# Side-chain replacements in a nanobody directed against LfgN

A glutamine on a helical face of LfgN, from Photobacterium, lay where the CDR1 and CDR2 loops of a designed nanobody converged. Mutants of this nanobody were each compared with the parent sequence, meaning the best design up to that point. All structures and changes in binding described here came from computation, not from experiment.

Target sequence: MSQKSISIIKRFIQDIHNDLSDYQQLYQLLKVQHYNMLHRNGDKLTAMAEPHQHLLQQLQLRAEQRTRLLNQLGMDSSPDSINRLIAALPSQYRHPVSGKWQKLKELVHTCMAQNERNSRLLMMQQDILTQVLHPDNDATYQPA

Starting nanobody: EVQLVESGGGLVQAGGSLRLSCVASGIPIEDLFLAWYRQPPGNERDWVATIYEASATYADSVKGRFTVSRDNAKNTLYLQMNSLEPEDTATYYCWDIDSDIWGQGTLVTVSS

The two are predicted to dock like this:
């Protein structure tokens, strides 16, 4: 294993650690967001918007850096490419890194599911307002 | 009931450093979802940094200069502020996001 390859491996492992930590914060943010949407606490939702956006930016930048790192190895960022990278690690790293990568994928799915729940809640609230503001729901009869 | 008390503010010259403390009581700090905010004179509160377990995020204006950390034995959140600029002048608050409890604030003044 070349010195350059060892450096790339260390960066990949560190990115997984950083993502695990940041996605844990994102999940907590999404739960707090959901609670405050239900309770209509607009002030708290406003106060959390900037930390939420910066965390998303931090995650997006890291994902872009990871793609560039994989491209340096002649790989794309597909799940198959990452699985091949993990399989090619020195044996002492293979199982620990694979385990953390699996935990990260599960956490990302958990965050996606919570984000979808939050989005559906917002859309339901907007749909109710639309029905109230546009009283065209008396479609059964129209008097002459 | 959660109580948060900030300290460590004061007058410092540009380029200097300060460390702010936020002591929590009523709940162990190690699992709290915590943030630092600051309110410049005559302005609204601005977000500075957030910490949850091992994850910290920072506003662009402070990234690389400020660091959040915790001391669980002292039940204290810290904000280490380096390379201070006059624009960092503000009252700094800690916030327990889950309980929605704010501290009273500590004033930081950075002079030219």
């Amino acid at each position: 294993m070349s010195q350059k390859s060892i450096s790339i491996i260390k960066r990949f492992i560190q990115d997984i650690h950083n993502d695990l930590s940041d996605y844990q914060q994102l999940y907590q943010l999404l739960k707090v967001q959901h609670y405050n949407m239900l309770h209509r606490n607009g002030d708290k939702l406003t106060a959390m918007a900037e930390p939420h956006q910066h965390l998303l930016q931090q995650l997006q930048l890291r994902a872009e850096q990871r793609t560039r790192l994989l491209n340096q190895l002649g790989m794309d960022s597909s799940p198959d490419s990452i699985n091949r990278l993990i399989a090619a690690l020195p044996s002492q790293y293979r199982h620990p890194v694979s385990g953390k990568w699996q935990k990260l994928k599960e956490l990302v799915h958990t965050c996606m599911a919570q984000n979808e729940r939050n989005s559906r809640l917002l859309m339901m609230q907007q749909d109710i307002l639309t029905q109230v503001l546009h009283p065209d729901n008396d479609a059964t009869y129209q008097p002459a | 009931e959660v109580q948060l008390v900030e300290s460590g503010g004061g007058l410092v010259q540009a380029g200097g450093s300060l460390r702010l403390s936020c002591v929590a009581s009523g709940i162990p700090i190690e699992d709290l979802f915590l943030a630092w905010y600051r309110q410049p004179p005559g302005n609204e509160r601005d977000w500075v940094a957030t910490i949850y377990e091992a994850s910290a995020t920072y506003a662009d204006s402070v990234k690389g200069r400020f660091t959040v950390s915790r001391d669980n034995a002292k039940n204290t959140l810290y904000l280490q502020m380096n390379s201070l600029e006059p624009e960092d002048t503000a009252t700094y608050y800690c916030w327990d996001i889950d309980s929605d409890i704010w501290g009273q604030g500590t004033l930081v003044t950075v002079s030219s």

Residues are numbered sequentially along each chain, not by an antibody scheme. The glutamine, target Gln25, initially met binder Phe33, Tyr52 and Ser55. The nanobody's framework and CDR3 extended the interface over target residues from Lys44 to His54.

## Phe33Val + Ser55His

Phe33Val + Ser55His was predicted to impair binding severely. Binder Phe33 had rested against target Gln25, Gln28, Leu29, Val32 and Met48, while Ser55 had hydrogen-bonded to target Asp22 and Gln25. The mutant could not be placed reliably, but valine may have been too short, or histidine too bulky.

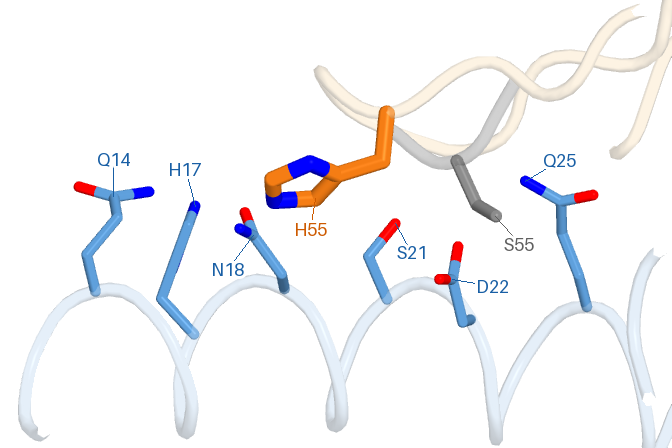
Ser55His near target Ser21, Asp22 and Gln25, with the old side chain in gray, the new one in orange and target residues in blue. Here and below, any dashes link polar atoms that lie close in one sampled model; only those that persist from model to model count as bonds in the text.

## Phe33Leu + Tyr52Phe

Predicted binding was improved by Phe33Leu + Tyr52Phe, and this mutant became the parent sequence. Binder Leu33 still touched target Gln25, Gln28 and Leu29, but no longer Val32 or Met48. Binder Phe52 stayed against target Gln24, Gln25 and Gln28, although without a hydroxyl it lost the hydrogen bond to Gln28. These losses did not explain the gain, which could not be assigned to either replacement alone.

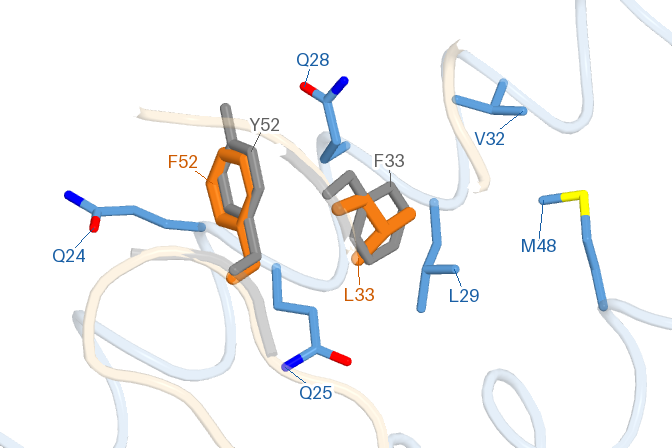
Phe33Leu + Tyr52Phe with target Gln24, Gln25, Gln28, Leu29, Val32 and Met48.

## Thr50Gly + Asp100Leu

With Thr50Gly + Asp100Leu, computed binding went down sharply. Binder Thr50 had only grazed target Gln25 and Pro51, whereas Asp100 had lain against target Lys44. No dependable complex emerged. Leucine removed a negative charge beside the lysine, and glycine may have loosened the strand leading into CDR2.

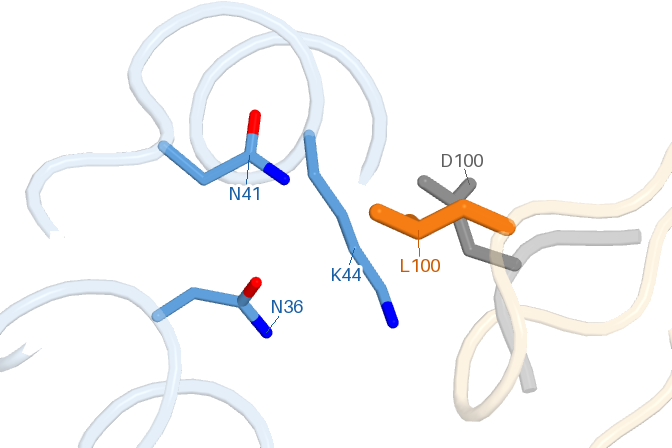
Asp100Leu, overlaid on the parent's pose, near target Asn41 and Lys44.

## Ser55Thr + Ala56Tyr

Ser55Thr + Ala56Tyr was predicted to be very harmful, and the binding mode became uncertain. Threonine kept a hydroxyl but added a methyl group where the serine had fitted against target Ser21, Asp22 and Gln25. Binder Ala56 had lightly touched target Gln25 and Gln58, perhaps leaving no room for tyrosine.

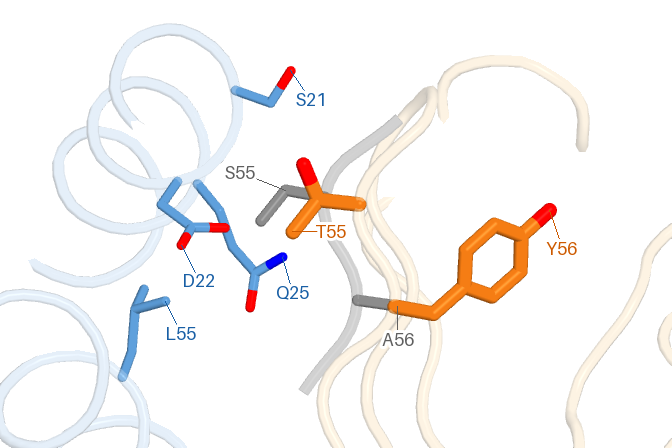
Ser55Thr + Ala56Tyr beside target Ser21, Asp22, Gln25 and Leu55.

## Phe52Ser + Ala56Asn

Phe52Ser + Ala56Asn greatly reduced predicted binding. The new contacts could not be established, although serine was unlikely to cover target Gln24, Gln25 and Gln28 as the ring had. Asparagine at binder position 56 may have carried a separate cost.

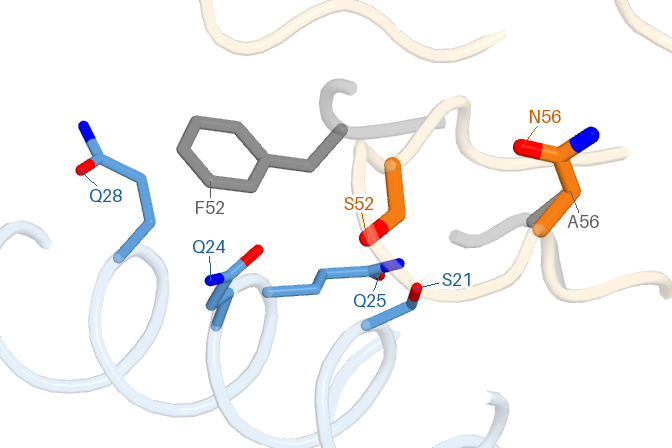
Phe52Ser + Ala56Asn, superimposed on the parent's pose, with target Gln24, Gln25 and Gln28.

## Ser55Asn + Ser99Trp

Computed binding dropped steeply for Ser55Asn + Ser99Trp, which had no well-defined placement. Asparagine is polar but longer than serine, and may have missed the hydrogen bonds to target Asp22 and Gln25. Binder Ser99 had made no lasting target contact, yet tryptophan there could have distorted CDR3.

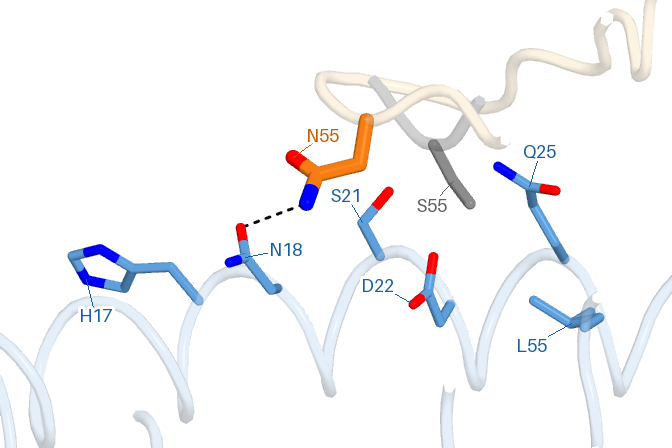
Ser55Asn among target Asn18, Ser21, Asp22 and Gln25.

## Phe52Tyr + Asp98Trp

The mutant Phe52Tyr + Asp98Trp was predicted to bind far more poorly, and its contacts were unresolved. Tyrosine had fitted against target Gln24, Gln25 and Gln28 in the starting design, so the bulky tryptophan in CDR3 was a plausible cause. However, that earlier tyrosine had been accompanied by binder Phe33, and it may have suited Leu33 less well.

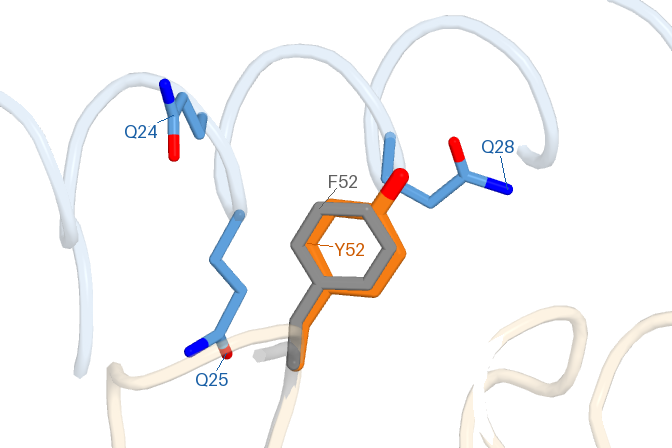
Phe52Tyr, laid onto the parent's pose, beside target Gln24, Gln25 and Gln28.

## Ser55Leu + Ser99Tyr

Ser55Leu + Ser99Tyr was predicted to impair binding heavily. A leucine side chain cannot reproduce the serine's hydrogen bonds to target Asp22 and Gln25. Without a trustworthy model of the complex, that loss could not be separated from the effect of an aromatic ring at binder position 99.

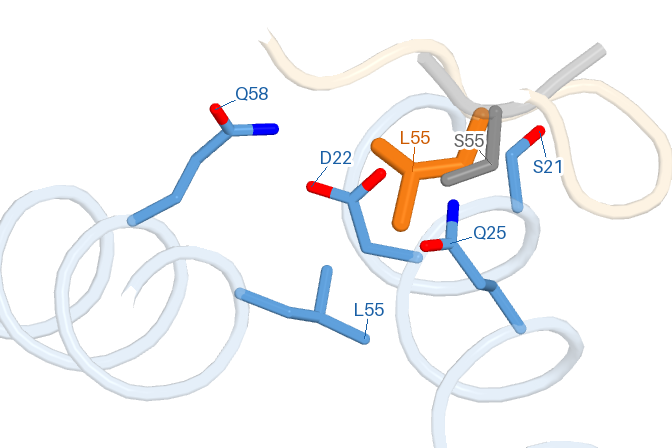
Ser55Leu, overlaid on the parent's pose, near target Ser21, Asp22 and Gln25.

## Leu33Ser + Ala59Pro

Predicted binding was much reduced by Leu33Ser + Ala59Pro, and no clear arrangement was found. Serine probably gave up the leucine's packing against target Gln25, Gln28 and Leu29. Binder Ala59 had merely brushed target His54, but proline could have strained the backbone there.

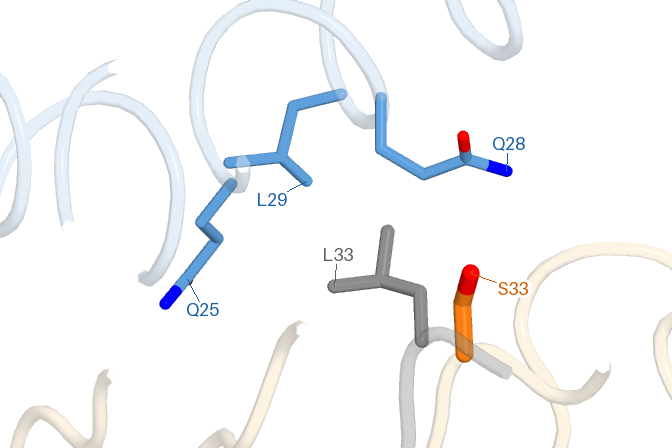
Leu33Ser, superimposed on the parent's pose, facing target Gln25, Gln28 and Leu29.

## Thr57Tyr + Tyr58Arg

For Thr57Tyr + Tyr58Arg, computed binding went far down. Binder Thr57 had packed against target Leu55, and Tyr58 had just reached target His54. The mutant's position was uncertain, so crowding by the new ring and lost aromatic support within the nanobody remained conjectures.

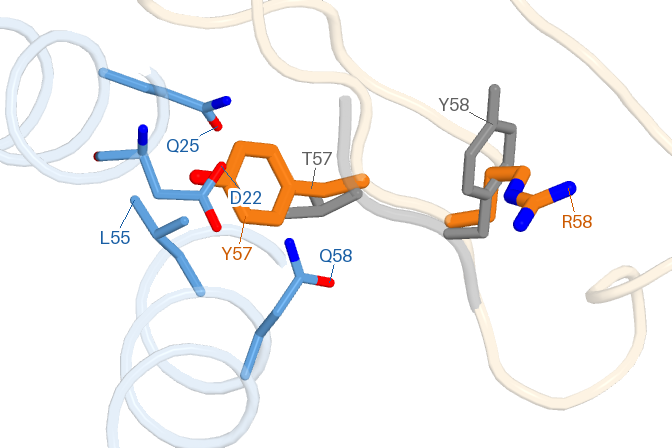
Thr57Tyr + Tyr58Arg, laid onto the parent's pose, with target Asp22, Gln25, Leu55 and Gln58.

## Ala54Glu + Ala56Thr

Ala54Glu + Ala56Thr was predicted to be helpful, and both replacements entered the parent sequence. Binder Ala54 had scarcely touched target Ser21, whereas the longer Glu54 formed a hydrogen bond to target His17. At binder position 56, marginal contact with target Gln25 and Gln58 gave way to a hydrogen bond between the Thr56 backbone and Gln58. Threonine favors extended conformations and may have steadied that backbone, although either replacement could have produced the gain.

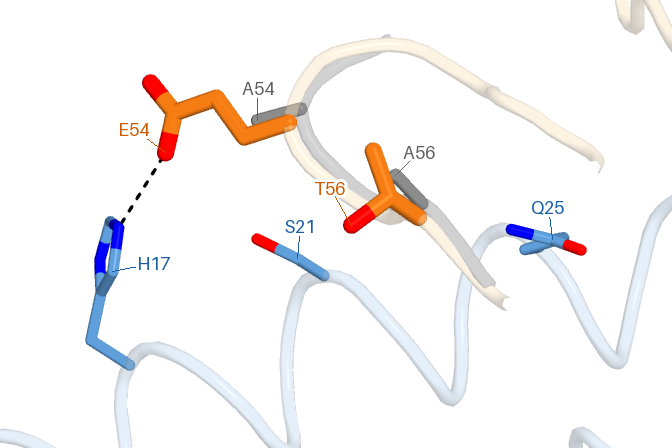
Ala54Glu + Ala56Thr near target His17, Ser21 and Gln25.

## Pro28Thr + Phe52Asn

Pro28Thr + Phe52Asn was predicted to be strongly harmful. Binder position 28 had no steady target contact before or after. Binder Asn52 touched target Gln25 and hydrogen-bonded to Gln28, but lost the ring's packing against Gln24 and Gln28.

Neighboring contacts also shifted. Binder Glu54 left target His17 for Ser21 and Gln24, Thr56 lost its bond to target Gln58, and Thr57 exchanged packing against target Leu55 for a hydrogen bond to Gln25. The new polar contacts apparently did not compensate for the ring and the loop arrangement that accompanied it.

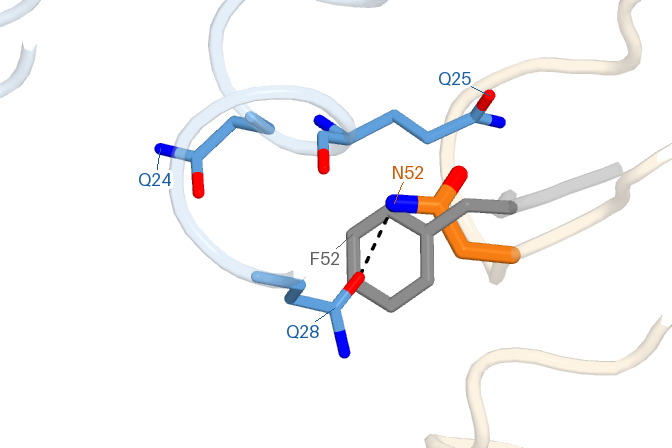
Phe52Asn beside target Gln24, Gln25 and Gln28.

## Glu53Gln + Asp98Arg

Computed binding went up with Glu53Gln + Asp98Arg, which was carried forward as the parent sequence. Binder Gln53 made faint contact with target Gln24, where the glutamate had made none that persisted. Binder Arg98 retained the aspartate's backbone hydrogen bond to target Lys44, and added a hydrogen bond to Gln28 and packing against Val32. Arginine's long aliphatic stem and polar tip seemed to suit this mixed surface. Both replacements also removed negative charge, and their contributions were not separated.

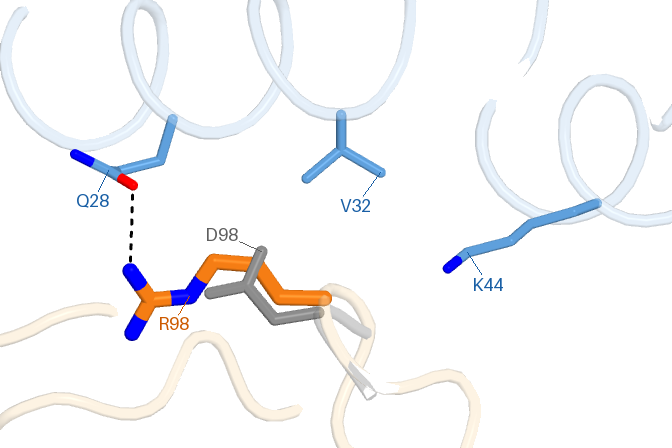
Asp98Arg with target Gln28, Val32 and Lys44.

## Thr50Ile + Ile97Leu

Thr50Ile + Ile97Leu was predicted to impair binding greatly and yielded no reliable complex. Binder Ile97 had packed against target Met48 while its backbone bonded to Lys44, and leucine's different branching may have upset that fit. Alternatively, isoleucine at binder position 50 may have been too large or too nonpolar near target Gln25 and Pro51.

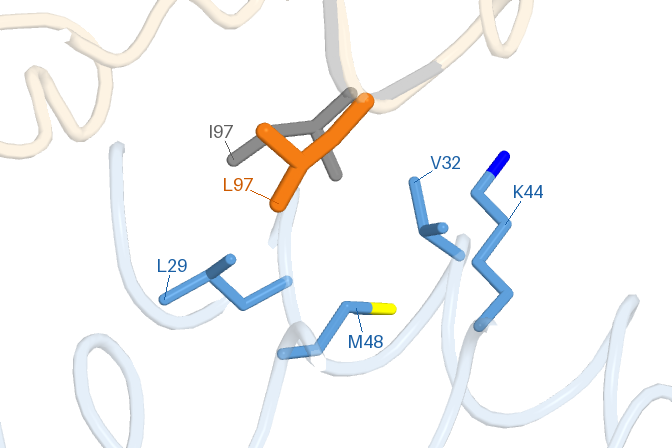
Ile97Leu, overlaid on the parent's pose, among target Leu29, Val32, Lys44 and Met48.

## Glu54Lys + Ser55Thr

Predicted binding was sharply reduced by Glu54Lys + Ser55Thr. Binder Glu54, no longer bonded to target His17 in this parent sequence, had only grazed Ser21, and lysine did likewise. Binder Thr55 hydrogen-bonded to target Ser21 and Asp22 and kept the backbone bond to Gln25, but the side-chain bond to Gln25 disappeared. So did the bond between binder Thr56 and target Gln58. These losses, or the charge reversal, may have outweighed the added hydrogen bonds.

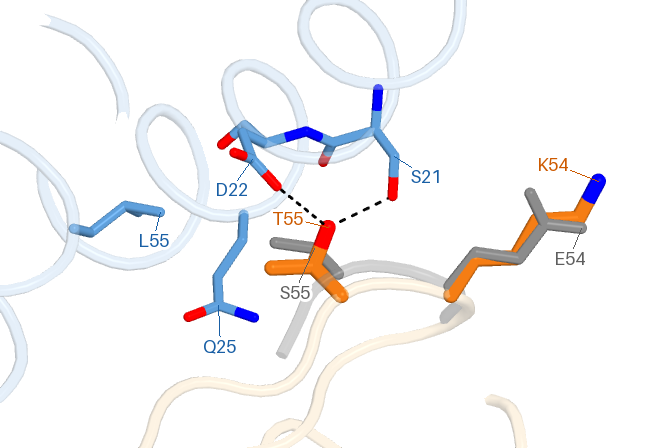
Glu54Lys + Ser55Thr near target Ser21, Asp22, Gln25 and Leu55.

## Ile51Thr + Phe52Ile

Ile51Thr + Phe52Ile sent computed binding steeply down, leaving the interface undefined. A branched isoleucine probably could not match the flat ring across target Gln24, Gln25 and Gln28. Binder Ile51 had hardly touched target Gln25, so any harm from threonine may have arisen within the nanobody's fold.

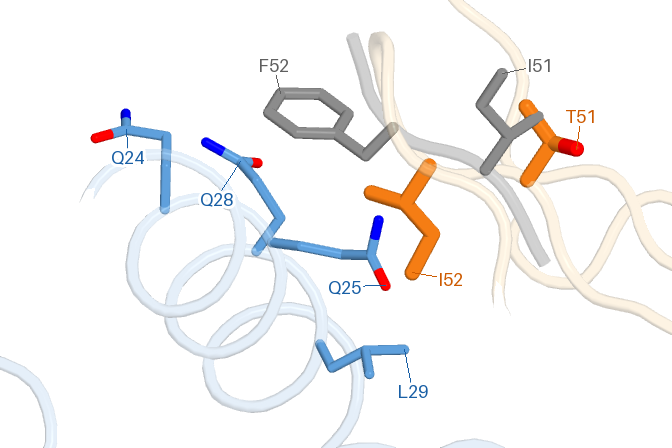
Ile51Thr + Phe52Ile with target Gln24, Gln25, Gln28 and Leu29.

## Phe52Tyr + Gln53His

Phe52Tyr + Gln53His was predicted to be very harmful, and no credible placement was available to show why. Tyrosine returned a hydroxyl to the ring facing the target's glutamines, while histidine replaced a residue in slight contact with target Gln24. Both mutants that restored Tyr52 fared badly, although each carried another replacement.

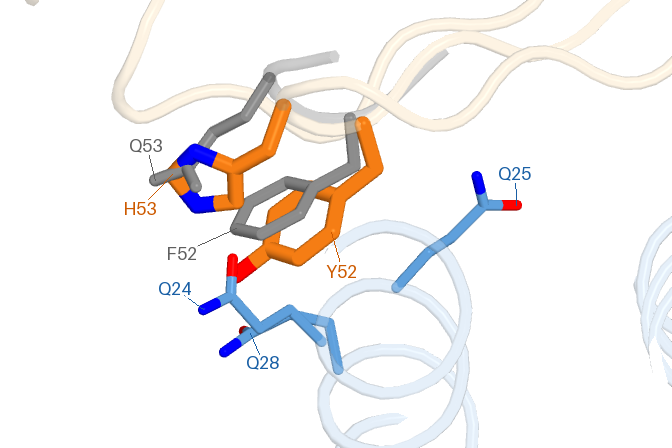
Phe52Tyr + Gln53His, superimposed on the parent's pose, beside target Gln24, Gln25 and Gln28.

## The resulting design and the preferences of the site

The best design combined Phe33Leu + Tyr52Phe + Glu53Gln + Ala54Glu + Ala56Thr + Asp98Arg. Its predicted binding was greatly improved over the start, and its interface was modelled with confidence.

Final nanobody: EVQLVESGGGLVQAGGSLRLSCVASGIPIEDLLLAWYRQPPGNERDWVATIFQESTTYADSVKGRFTVSRDNAKNTLYLQMNSLEPEDTATYYCWDIRSDIWGQGTLVTVSS

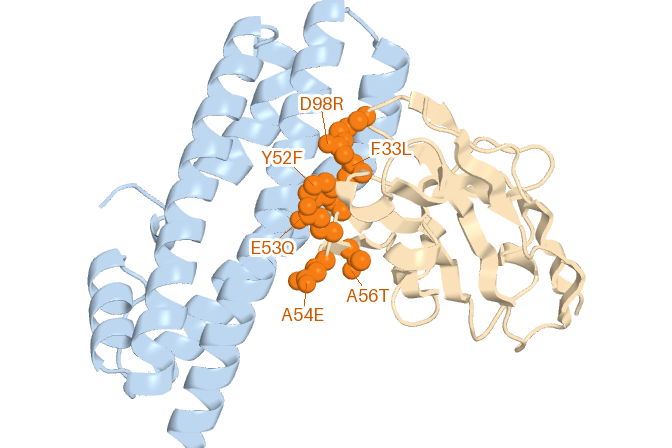
The final complex, with LfgN in pale blue, the nanobody in pale orange and side chains that differ from the start as orange spheres.

The predictions favored nonpolar cover for the surface around target Gln25 and Gln28, provided by leucine at binder position 33 and phenylalanine at 52. They also favored a small serine at 55, bonded to target Asp22 and Gln25, followed by compact threonines at 56 and 57 that met target Gln58 and Leu55. In CDR3, the preferred arrangement placed Ile97 against target Met48, a long Arg98 across target Gln28 and Val32, and an acidic Asp100 beside target Lys44. Binder Tyr37 bonded to the backbone of target Ala47, and binder Trp47 and Trp95 supplied further packing, but none of these was varied.

The predictions disfavored mutants that enlarged binder Ser55, replaced Phe52, shrank position 33 to valine or serine, altered Thr50, or introduced aromatic residues at 56, 57, 98 or 99. Because replacements were always made in pairs, these preferences remained inferences, best supported at positions 52 and 55, where varied replacements repeatedly accompanied large losses in predicted binding.